Client: How does a small protein grip a site where greasy side chains such as phenylalanine, methionine and leucine sit among arginines and glutamates? A greasy binder surface may leave the charges unanswered, while a charged one may waste the greasy patches. The target here is the sporulation inhibitor of replication protein SirA, from Bacillales.
Target sequence: MREYIIYEVKNDHQPFILGRERMLEELLAMEGEESPEVRYLCHEVDPDRLMFQLKRRMDRRFPEVGREGGLLRLHHPVKGTIRIGFGEYSITARCEGTRMLDLDLFAGLSGISGGYFAVRGGSGECGWLKPVRFWENGVGTSRQLCGNSSI
Starting binder, the first baseline: QILKRKYTKEELLQMLEDLMKKNPKKSPFGQFRHFRSASGFGGFSKEDFELFREIIRELGKLEEQ

Structure prediction before any mutation:
Amino acid sequence: MREYIIYEVKNDHQPFILGRERMLEELLAMEGEESPEVRYLCHEVDPDRLMFQLKRRMDRRFPEVGREGGLLRLHHPVKGTIRIGFGEYSITARCEGTRMLDLDLFAGLSGISGGYFAVRGGSGECGWLKPVRFWENGVGTSRQLCGNSSI
Amino acid sequence: QILKRKYTKEELLQMLEDLMKKNPKKSPFGQFRHFRSASGFGGFSKEDFELFREIIRELGKLEEQ
Repeated sequence: MREYIIYEVKNDHQPFILGRERMLEELLAMEGEESPEVRYLCHEVDPDRLMFQLKRRMDRRFPEVGREGGLLRLHHPVKGTIRIGFGEYSITARCEGTRMLDLDLFAGLSGISGGYFAVRGGSGECGWLKPVRFWENGVGTSRQLCGNSSI
Repeated sequence: QILKRKYTKEELLQMLEDLMKKNPKKSPFGQFRHFRSASGFGGFSKEDFELFREIIRELGKLEEQ
């Protein structure tokens, strides 16, 4: 079981936090009450809009797509299951199965926004889901989260 | 707590800009290793990170009204 907390960082704030992923992770660690830091740095989640967009982008990759209460459930008989929850300023994603699930999730989210930043629970891994323009600033080959979509 | 009074949004944004200039980003190597044993925060001192956190927090509170 792999669990991610995923935030959409506002464009205006990305330039000063790019290349400082550990610093961003530390700030976001206060997600329990949707801290003022999170509210300043991140976009509020629109659950209906995001669920619609995710269903559209993931439907061809997952034979079973449905809702479980407030969660979006994506199931593939070989890859496994993704369960996605929607908070006020973050998304939770639980991946049970192969690492292909994580790649599909990251690709789907990256198609919606370039500003998604994920923190993996229990592992200390974190990073952007899509390479952003800060590569132009000479940060070089900074590693991103597993499942970086820059194939 | 480092901030000693209430600051306006404009003051906080200026303080944030000044803090970023004091802590320019490093090259792609060396400073961002996963060994958090050294400094860990992209060249930020512990004190400058705490100031940064407080500035961001106050900006967030101002957006809440």

Consultant: One caution first: the structures and the effects on binding are all computed, sensible guesses from a model that predicts structure, and none has been measured.

Client: The first round combines phenylalanine 32 to lysine with glycine 42 to aspartate. The binder's Phe32 has no lasting contact with the target, and its Gly42, in a loop, only grazes the target's Arg20. Is the pair an upgrade?

Consultant: Yes, a predicted upgrade, and it becomes the baseline. Asp42 now lies against the target's Arg20, Arg22 and Met23, and its side chain hydrogen-bonds to the backbone of Glu21, Arg22 and Met23. An acid probably suits this arginine-rich edge. Lys32 still touches nothing steadily, so its share is unknown.

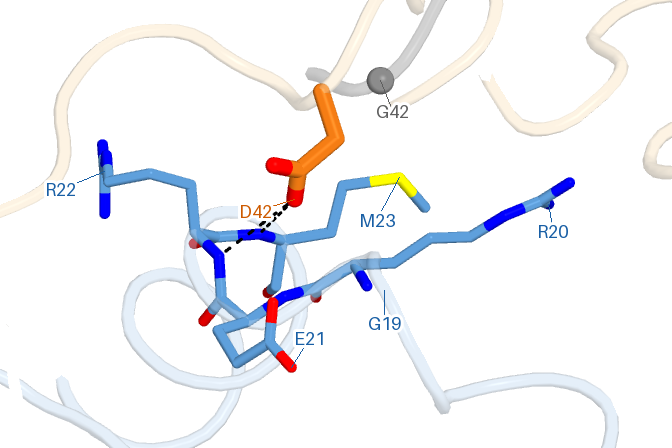
Glycine 42 to aspartate beside the target's Gly19, Arg20, Glu21, Arg22 and Met23, with the old side chain gray, the new one orange and the target's residues blue. Throughout, dashed lines are the polar contacts of just the one model drawn; the description keeps to bonds found in a majority of the models.

Client: Next, lysine 25 to methionine with aspartate 42 to phenylalanine. The binder's Lys25 hydrogen-bonds to the backbone of the target's Pro15 and Leu18 and rests on Leu18 and Arg20; Asp42 makes the contacts you just described. Give a verdict: tighter, looser, or same binding?

Consultant: Much looser, by prediction, so the baseline stays. Met25 still covers the target's Leu18 and Arg20 and adds Gly19, but its side chain cannot replace lysine's hydrogen bonds. Phe42 only skims Gly19 and Arg20. Losing polar groups at both positions may explain the drop, though this round cannot separate them.

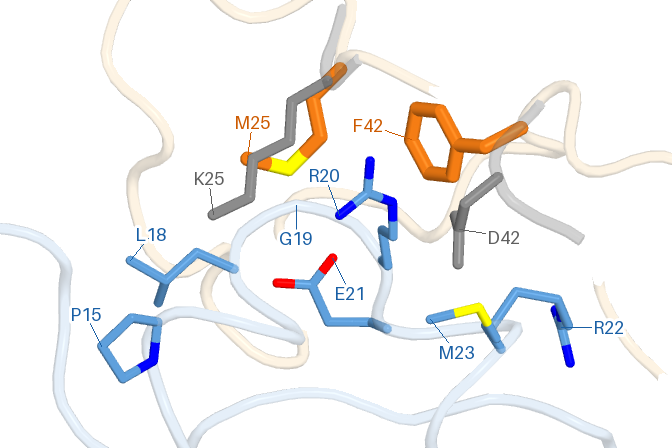
Lysine 25 to methionine and aspartate 42 to phenylalanine near the target's Pro15, Leu18, Gly19, Arg20, Glu21, Arg22 and Met23.

Client: Now phenylalanine 35 to leucine with leucine 59 to valine. The binder's Phe35 nestles among the target's Tyr4, Ala118, Arg120, Glu125, Cys126 and Gly127, while Leu59, on the second helix, covers Tyr40. Where does this variant land relative to the baseline?

Consultant: Below it, by prediction, and it is dropped. Leu35 reaches the target's Phe106 but loses Arg120 and Glu125; Val59 stays on Tyr40. Both new side chains are smaller, so thinner greasy cover is a plausible reason. The binder's Glu63 also loses its salt bridge to the target's Lys10.

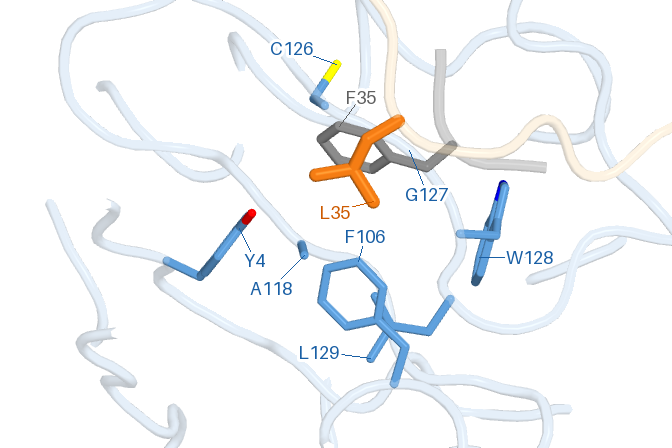
Phenylalanine 35 to leucine among the target's Tyr4, Phe106, Ala118, Cys126, Gly127, Trp128 and Leu129.

Client: I wonder if you could help me understand the effect of leucine 59 to phenylalanine alone, at that same spot over the target's Tyr40, on how well the binder recognises the target.

Consultant: Predicted recognition suffers badly, so leucine stays. Phe59 still covers the target's Tyr40, while the binder's Met20 loses its contact with Arg20. Those contacts don't explain so large a drop; the ring's extra bulk may fit poorly.

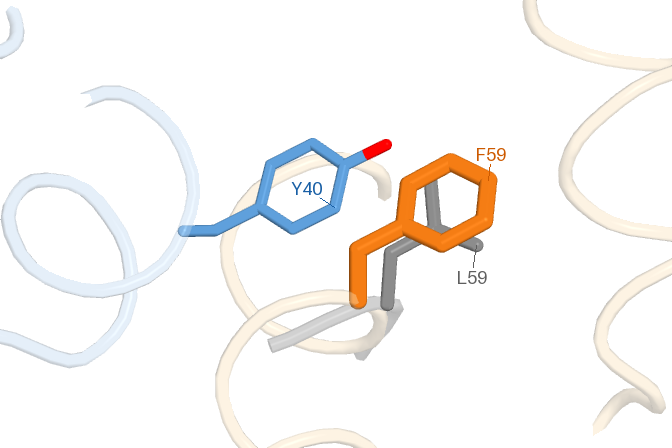
Leucine 59 to phenylalanine beside the target's Tyr40.

Client: Then methionine 20 to lysine, on the first helix. The binder's Met20 leans on the target's Arg20. Does the variant bind the target less or more avidly than the baseline?

Consultant: More avidly, by prediction, and it becomes the baseline. Lys20 lies on the target's Phe16 instead of Arg20, perhaps because like charges repel while lysine's long chain can still cover a ring. The binder's Lys25 also gains contact with Phe16, although Asp42 gives up its side-chain bonds to the backbone of Glu21 and Arg22.

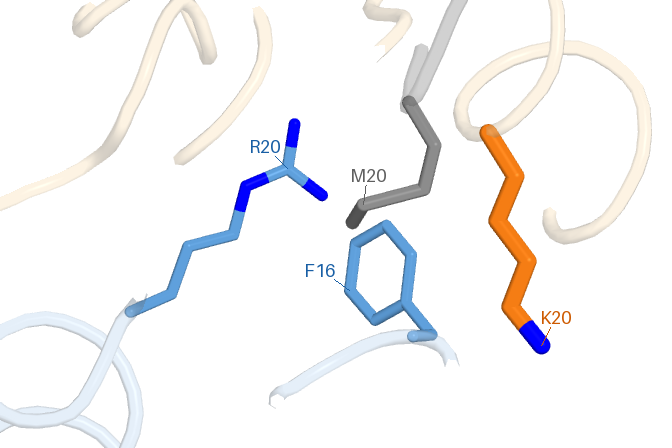
Methionine 20 to lysine near the target's Phe16 and Arg20.

Client: A larger round: glutamine 31 to glutamate, phenylalanine 49 to proline, arginine 53 to serine and leucine 59 to valine. In the binder, Gln31 pairs backbone to backbone with the target's Gly19, Phe49 covers Met23, Glu26 and Leu27, Arg53 lies on Leu27 and Met30, and Leu59 on Tyr40. Is this set an upgrade?

Consultant: No, a large predicted downgrade, and the baseline holds. The model finds no placement it trusts, so no new contacts can be read. Proline commonly disrupts helices, so Pro49 is a suspect, but four mutations together leave the blame unassigned.

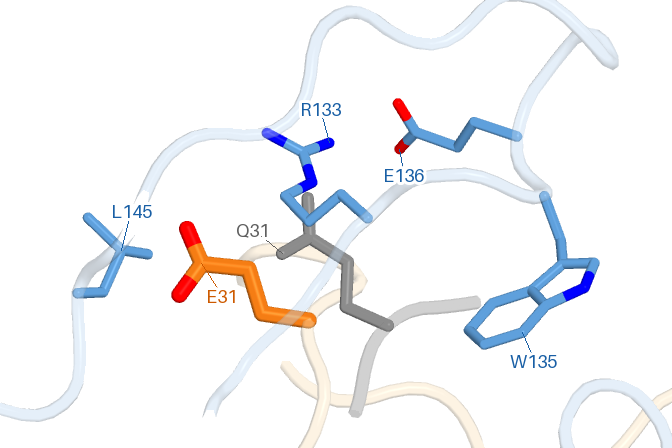
Glutamine 31 to glutamate near the target's Arg133, Trp135, Glu136 and Leu145.

Client: Isoleucine 56 to tyrosine with arginine 57 to lysine comes next. The binder's Ile56 touches the target's Glu37, Tyr40 and Leu41; Arg57 rests on Pro36 and Glu37 and forms salt bridges with Glu31 and Glu37. Tighter, looser, or same binding?

Consultant: Much looser, by prediction; neither is kept. Tyr56 keeps its neighbors and adds the target's Leu27. Lys57 stays on Pro36 and Glu37 but loses both salt bridges, a likely cost, though the pair isn't separated. The binder's Ser39 also loses its hydrogen bonds to Glu21 and Arg22.

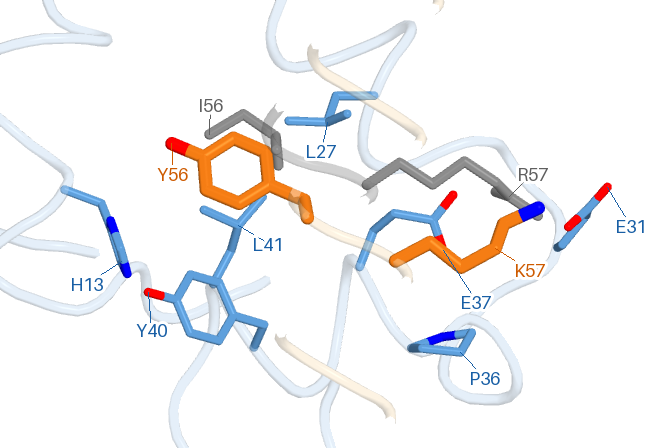
Isoleucine 56 to tyrosine and arginine 57 to lysine near the target's His13, Leu27, Glu31, Pro36, Glu37, Tyr40 and Leu41.

Client: Another four: leucine 16 to tyrosine, asparagine 23 to glutamine, arginine 33 to lysine and phenylalanine 52 to methionine. In the binder, Leu16 hardly meets the target's Tyr40, Asn23's backbone bonds to Arg20, Arg33 contacts Glu21 and pairs with Trp128 through its backbone, and Phe52 covers Phe16, Met23 and Leu27. Where does this land relative to the baseline?

Consultant: Far below it, by prediction, so all four are dropped. Lys33 keeps arginine's contacts, Tyr16 makes only glancing ones, and Gln23 loses its backbone bond. Met52 loses the target's Leu27, perhaps because it lacks an aromatic face. The binder's Lys25 also lets go of Phe16, and no single mutation can be blamed.

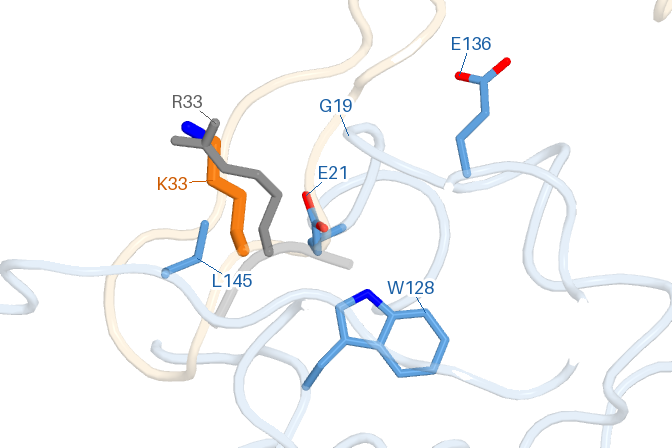
Arginine 33 to lysine near the target's Gly19, Glu21, Trp128, Glu136 and Leu145.

Client: I wonder if you could help me understand the effect of aspartate 42 to phenylalanine by itself on recognition. In the present baseline, the binder's Asp42 bonds to the target's Arg20 through its backbone.

Consultant: Predicted recognition again suffers badly, and aspartate stays. This time the mutation stands alone. Phe42 does cover the target's Arg22 and Met23, but the backbone bond goes, as do Lys25's bond to Phe16 and Gln31's pairing with Gly19. Greasy contact probably cannot replace a small acid beside these arginines.

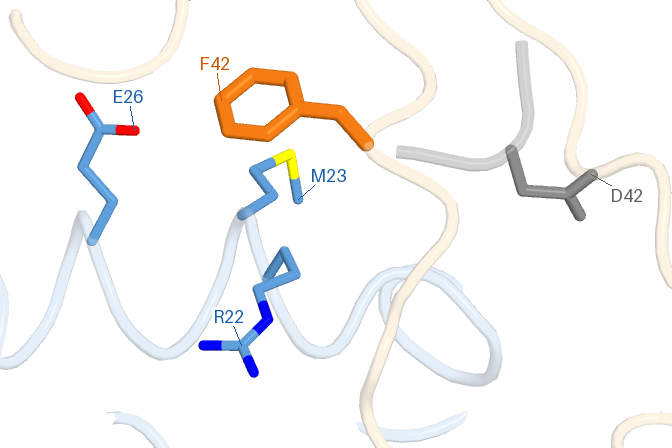
Aspartate 42 to phenylalanine near the target's Arg22, Met23 and Glu26, with the old binder laid onto the new pose.

Client: Arginine 33 to proline, then. The binder's Arg33 touches the target's Glu21, bonds to it through its backbone, and pairs with Trp128. Does the variant bind less or more avidly than the baseline?

Consultant: About equally avidly, by prediction, so the baseline is unchanged. Pro33 keeps no lasting contact, and the neighboring Gln31 and Lys32 lose theirs with the target's Gly19, Gln14 and Leu18. The contacts don't explain the parity; this strand may simply matter less than it looks.

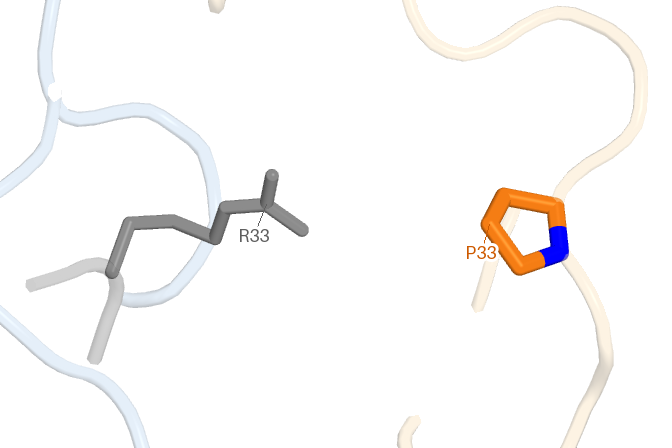
Arginine 33 to proline, with the old binder laid onto the new pose and no target residue close enough to be drawn.

Client: Phenylalanine 41 to tyrosine with phenylalanine 44 to threonine. The binder's Phe41 lies on the target's Arg22, Met23 and Glu26 and bonds to Arg20 through its backbone; Phe44 covers Phe16, Arg20 and Met23. Is the pair an upgrade?

Consultant: No, a predicted downgrade, and both phenylalanines stay. Tyr41 loses lasting contact with the target. Thr44 hydrogen-bonds to Arg20 and still meets Met23, but leaves Phe16. Reduced greasy cover is the likely reason, with the two shares unknown.

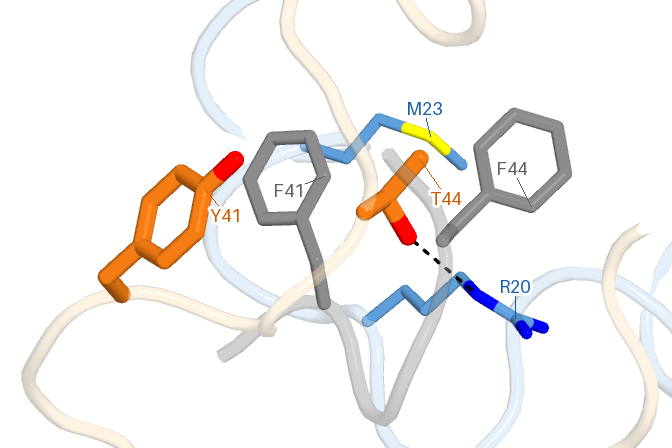
Phenylalanine 41 to tyrosine and phenylalanine 44 to threonine near the target's Arg20 and Met23, with the old binder laid onto the new pose.

Client: Phenylalanine 52 to tryptophan, alone. The binder's Phe52 sits on the target's Phe16, Met23 and Leu27. Tighter, looser, or same binding?

Consultant: About the same, by prediction, so phenylalanine remains in the baseline. Trp52 keeps those three neighbors and adds the target's Leu41, as a larger ring system might. Elsewhere the binder's Phe41 loses Glu26, which may offset the gain.

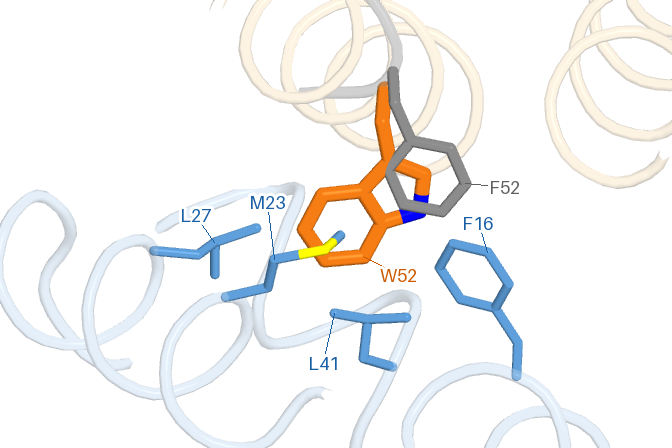
Phenylalanine 52 to tryptophan near the target's Phe16, Met23, Leu27 and Leu41.

Client: That mutation returns with three others: histidine 34 to serine, phenylalanine 44 to leucine and isoleucine 56 to asparagine. The binder's His34 touches the target's Pro131 and Val132; Phe44, Phe52 and Ile56 sit as already described. Where does this land relative to the baseline?

Consultant: Above it, by prediction, and all four carry forward. Trp52 now reaches the target's Ile17 as well as Leu41. Asn56 keeps Glu37, Tyr40 and Leu41, Leu44 keeps only Met23, and Ser34 makes just slight contact with Gly127 and Trp128. Tryptophan alone was neutral, so the gain may depend on the other changes or the combination.

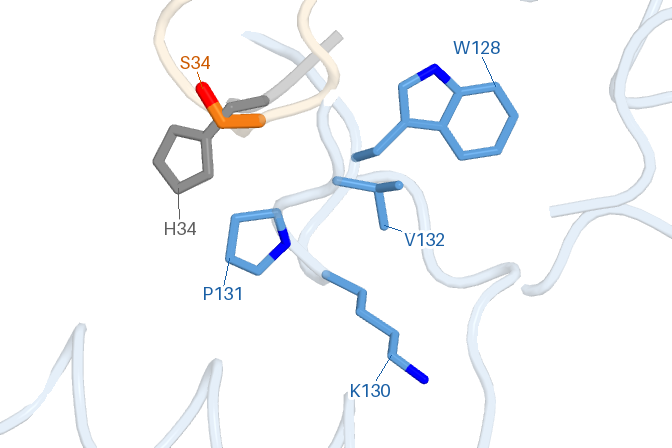
Histidine 34 to serine near the target's Trp128, Lys130, Pro131 and Val132.

Client: I wonder if you could help me understand the effect of asparagine 56 to arginine on recognition, given that the binder's Asn56 touches the target's Glu37, Tyr40 and Leu41.

Consultant: Predicted recognition suffers badly, and asparagine stays. The model no longer settles on a trustworthy placement, so any bond to the target's Glu37 is speculation. Arginine's bulk is a plausible problem in a spot that accepts the smaller isoleucine and asparagine.

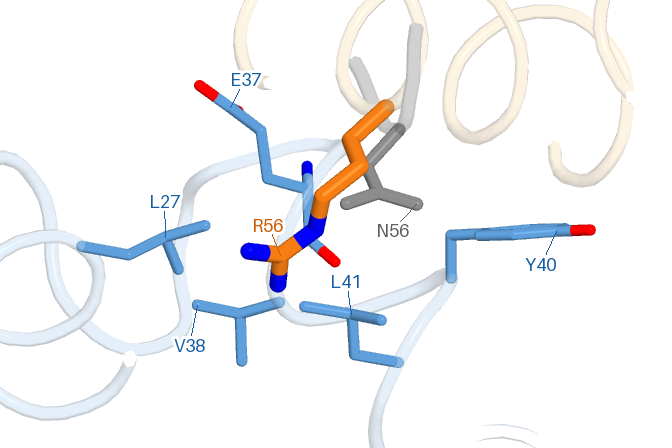
Asparagine 56 to arginine near the target's Leu27, Glu37, Val38, Tyr40 and Leu41, with the variant laid onto the earlier design's pose.

Client: Serine 37 to phenylalanine with phenylalanine 41 to tryptophan. The binder's Ser37 has no lasting contact; Phe41 still covers the target's Arg22, Met23 and Glu26, with its backbone bonded to Arg20. Does the variant bind less or more avidly than the baseline?

Consultant: About equally avidly, by prediction, so neither is adopted. Trp41 reproduces every contact of Phe41, as one greasy aromatic replacing another might, and Phe37 touches nothing steadily. Elsewhere, Leu44 gains the target's Phe16 while Glu64 loses its salt bridge to Arg39.

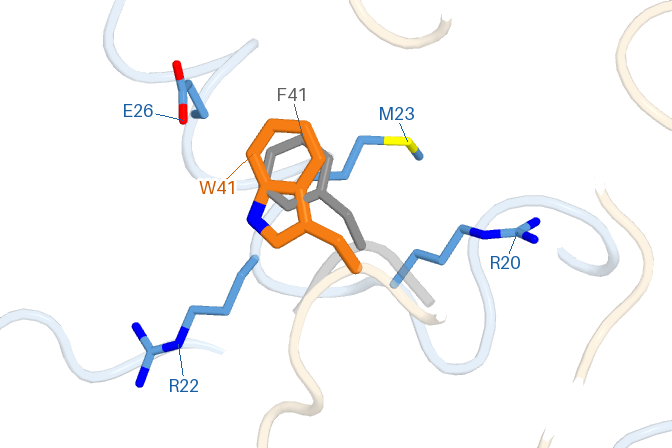
Phenylalanine 41 to tryptophan near the target's Arg20, Arg22, Met23 and Glu26.

Client: Lysine 20 to leucine, glutamine 31 to phenylalanine, tryptophan 52 to glutamate and arginine 57 to leucine. In the binder, Lys20 covers the target's Phe16, Gln31 brushes Leu18 and Gly19, Trp52 spans Phe16, Ile17, Met23, Leu27 and Leu41, and Arg57 holds Glu37 by a salt bridge and lies on Pro36. Is this set an upgrade?

Consultant: No, a large predicted downgrade, and the baseline stands. No reliable placement emerges. Glu52 would put a charge among greasy residues, and Leu57 cannot form a salt bridge; either could hurt, but the round doesn't separate them.

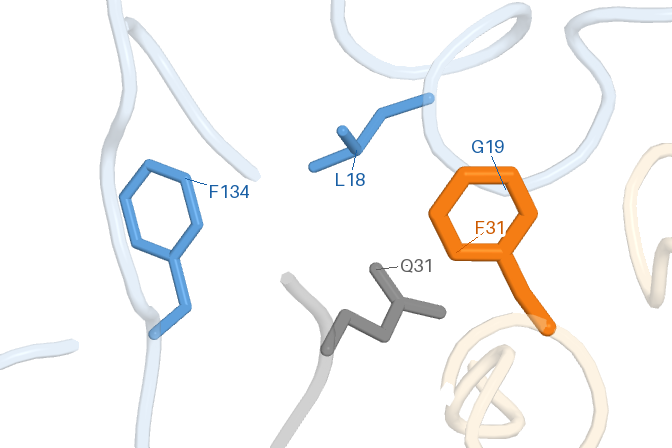
Glutamine 31 to phenylalanine near the target's Leu18, Gly19 and Phe134, with the variant laid onto the earlier design's pose.

Client: Which design finishes best?

Consultant: The one carrying serine 34, leucine 44, tryptophan 52 and asparagine 56, on top of the earlier lysine 20, lysine 32 and aspartate 42. It is predicted to be far better than the start.
Final binder: QILKRKYTKEELLQMLEDLKKKNPKKSPFGQKRSFRSASGFDGLSKEDFELWREINRELGKLEEQ

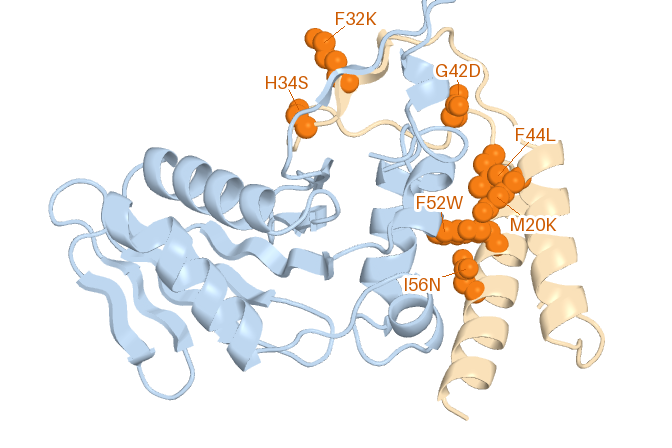
The whole final complex, with the target pale blue, the binder pale orange and the side chains that differ from the start shown as orange spheres.

Client: So what does this target want from a binder?

Consultant: The predictions favor a broad aromatic at binder position 52, phenylalanine or tryptophan, over the target's Phe16, Met23 and Leu27. Methionine and glutamate there appear only in losing groups. Position 41 accepts phenylalanine or tryptophan over Met23, and phenylalanine at 35 fills the patch around Tyr4 and Cys126.

Around the target's Arg20 and Arg22, they favor aspartate at 42 and advise against phenylalanine, which fails even alone. Lysine at 20 helps by covering Phe16. Arginine at 57 answers Glu37, though its replacements were never tested alone.

Near the target's Tyr40, keep leucine at 59, since phenylalanine alone is costly, and a modest side chain at 56, not arginine. Position 33 tolerates even proline. Proline within the second helix looks risky, though that warning rests on a group of mutations.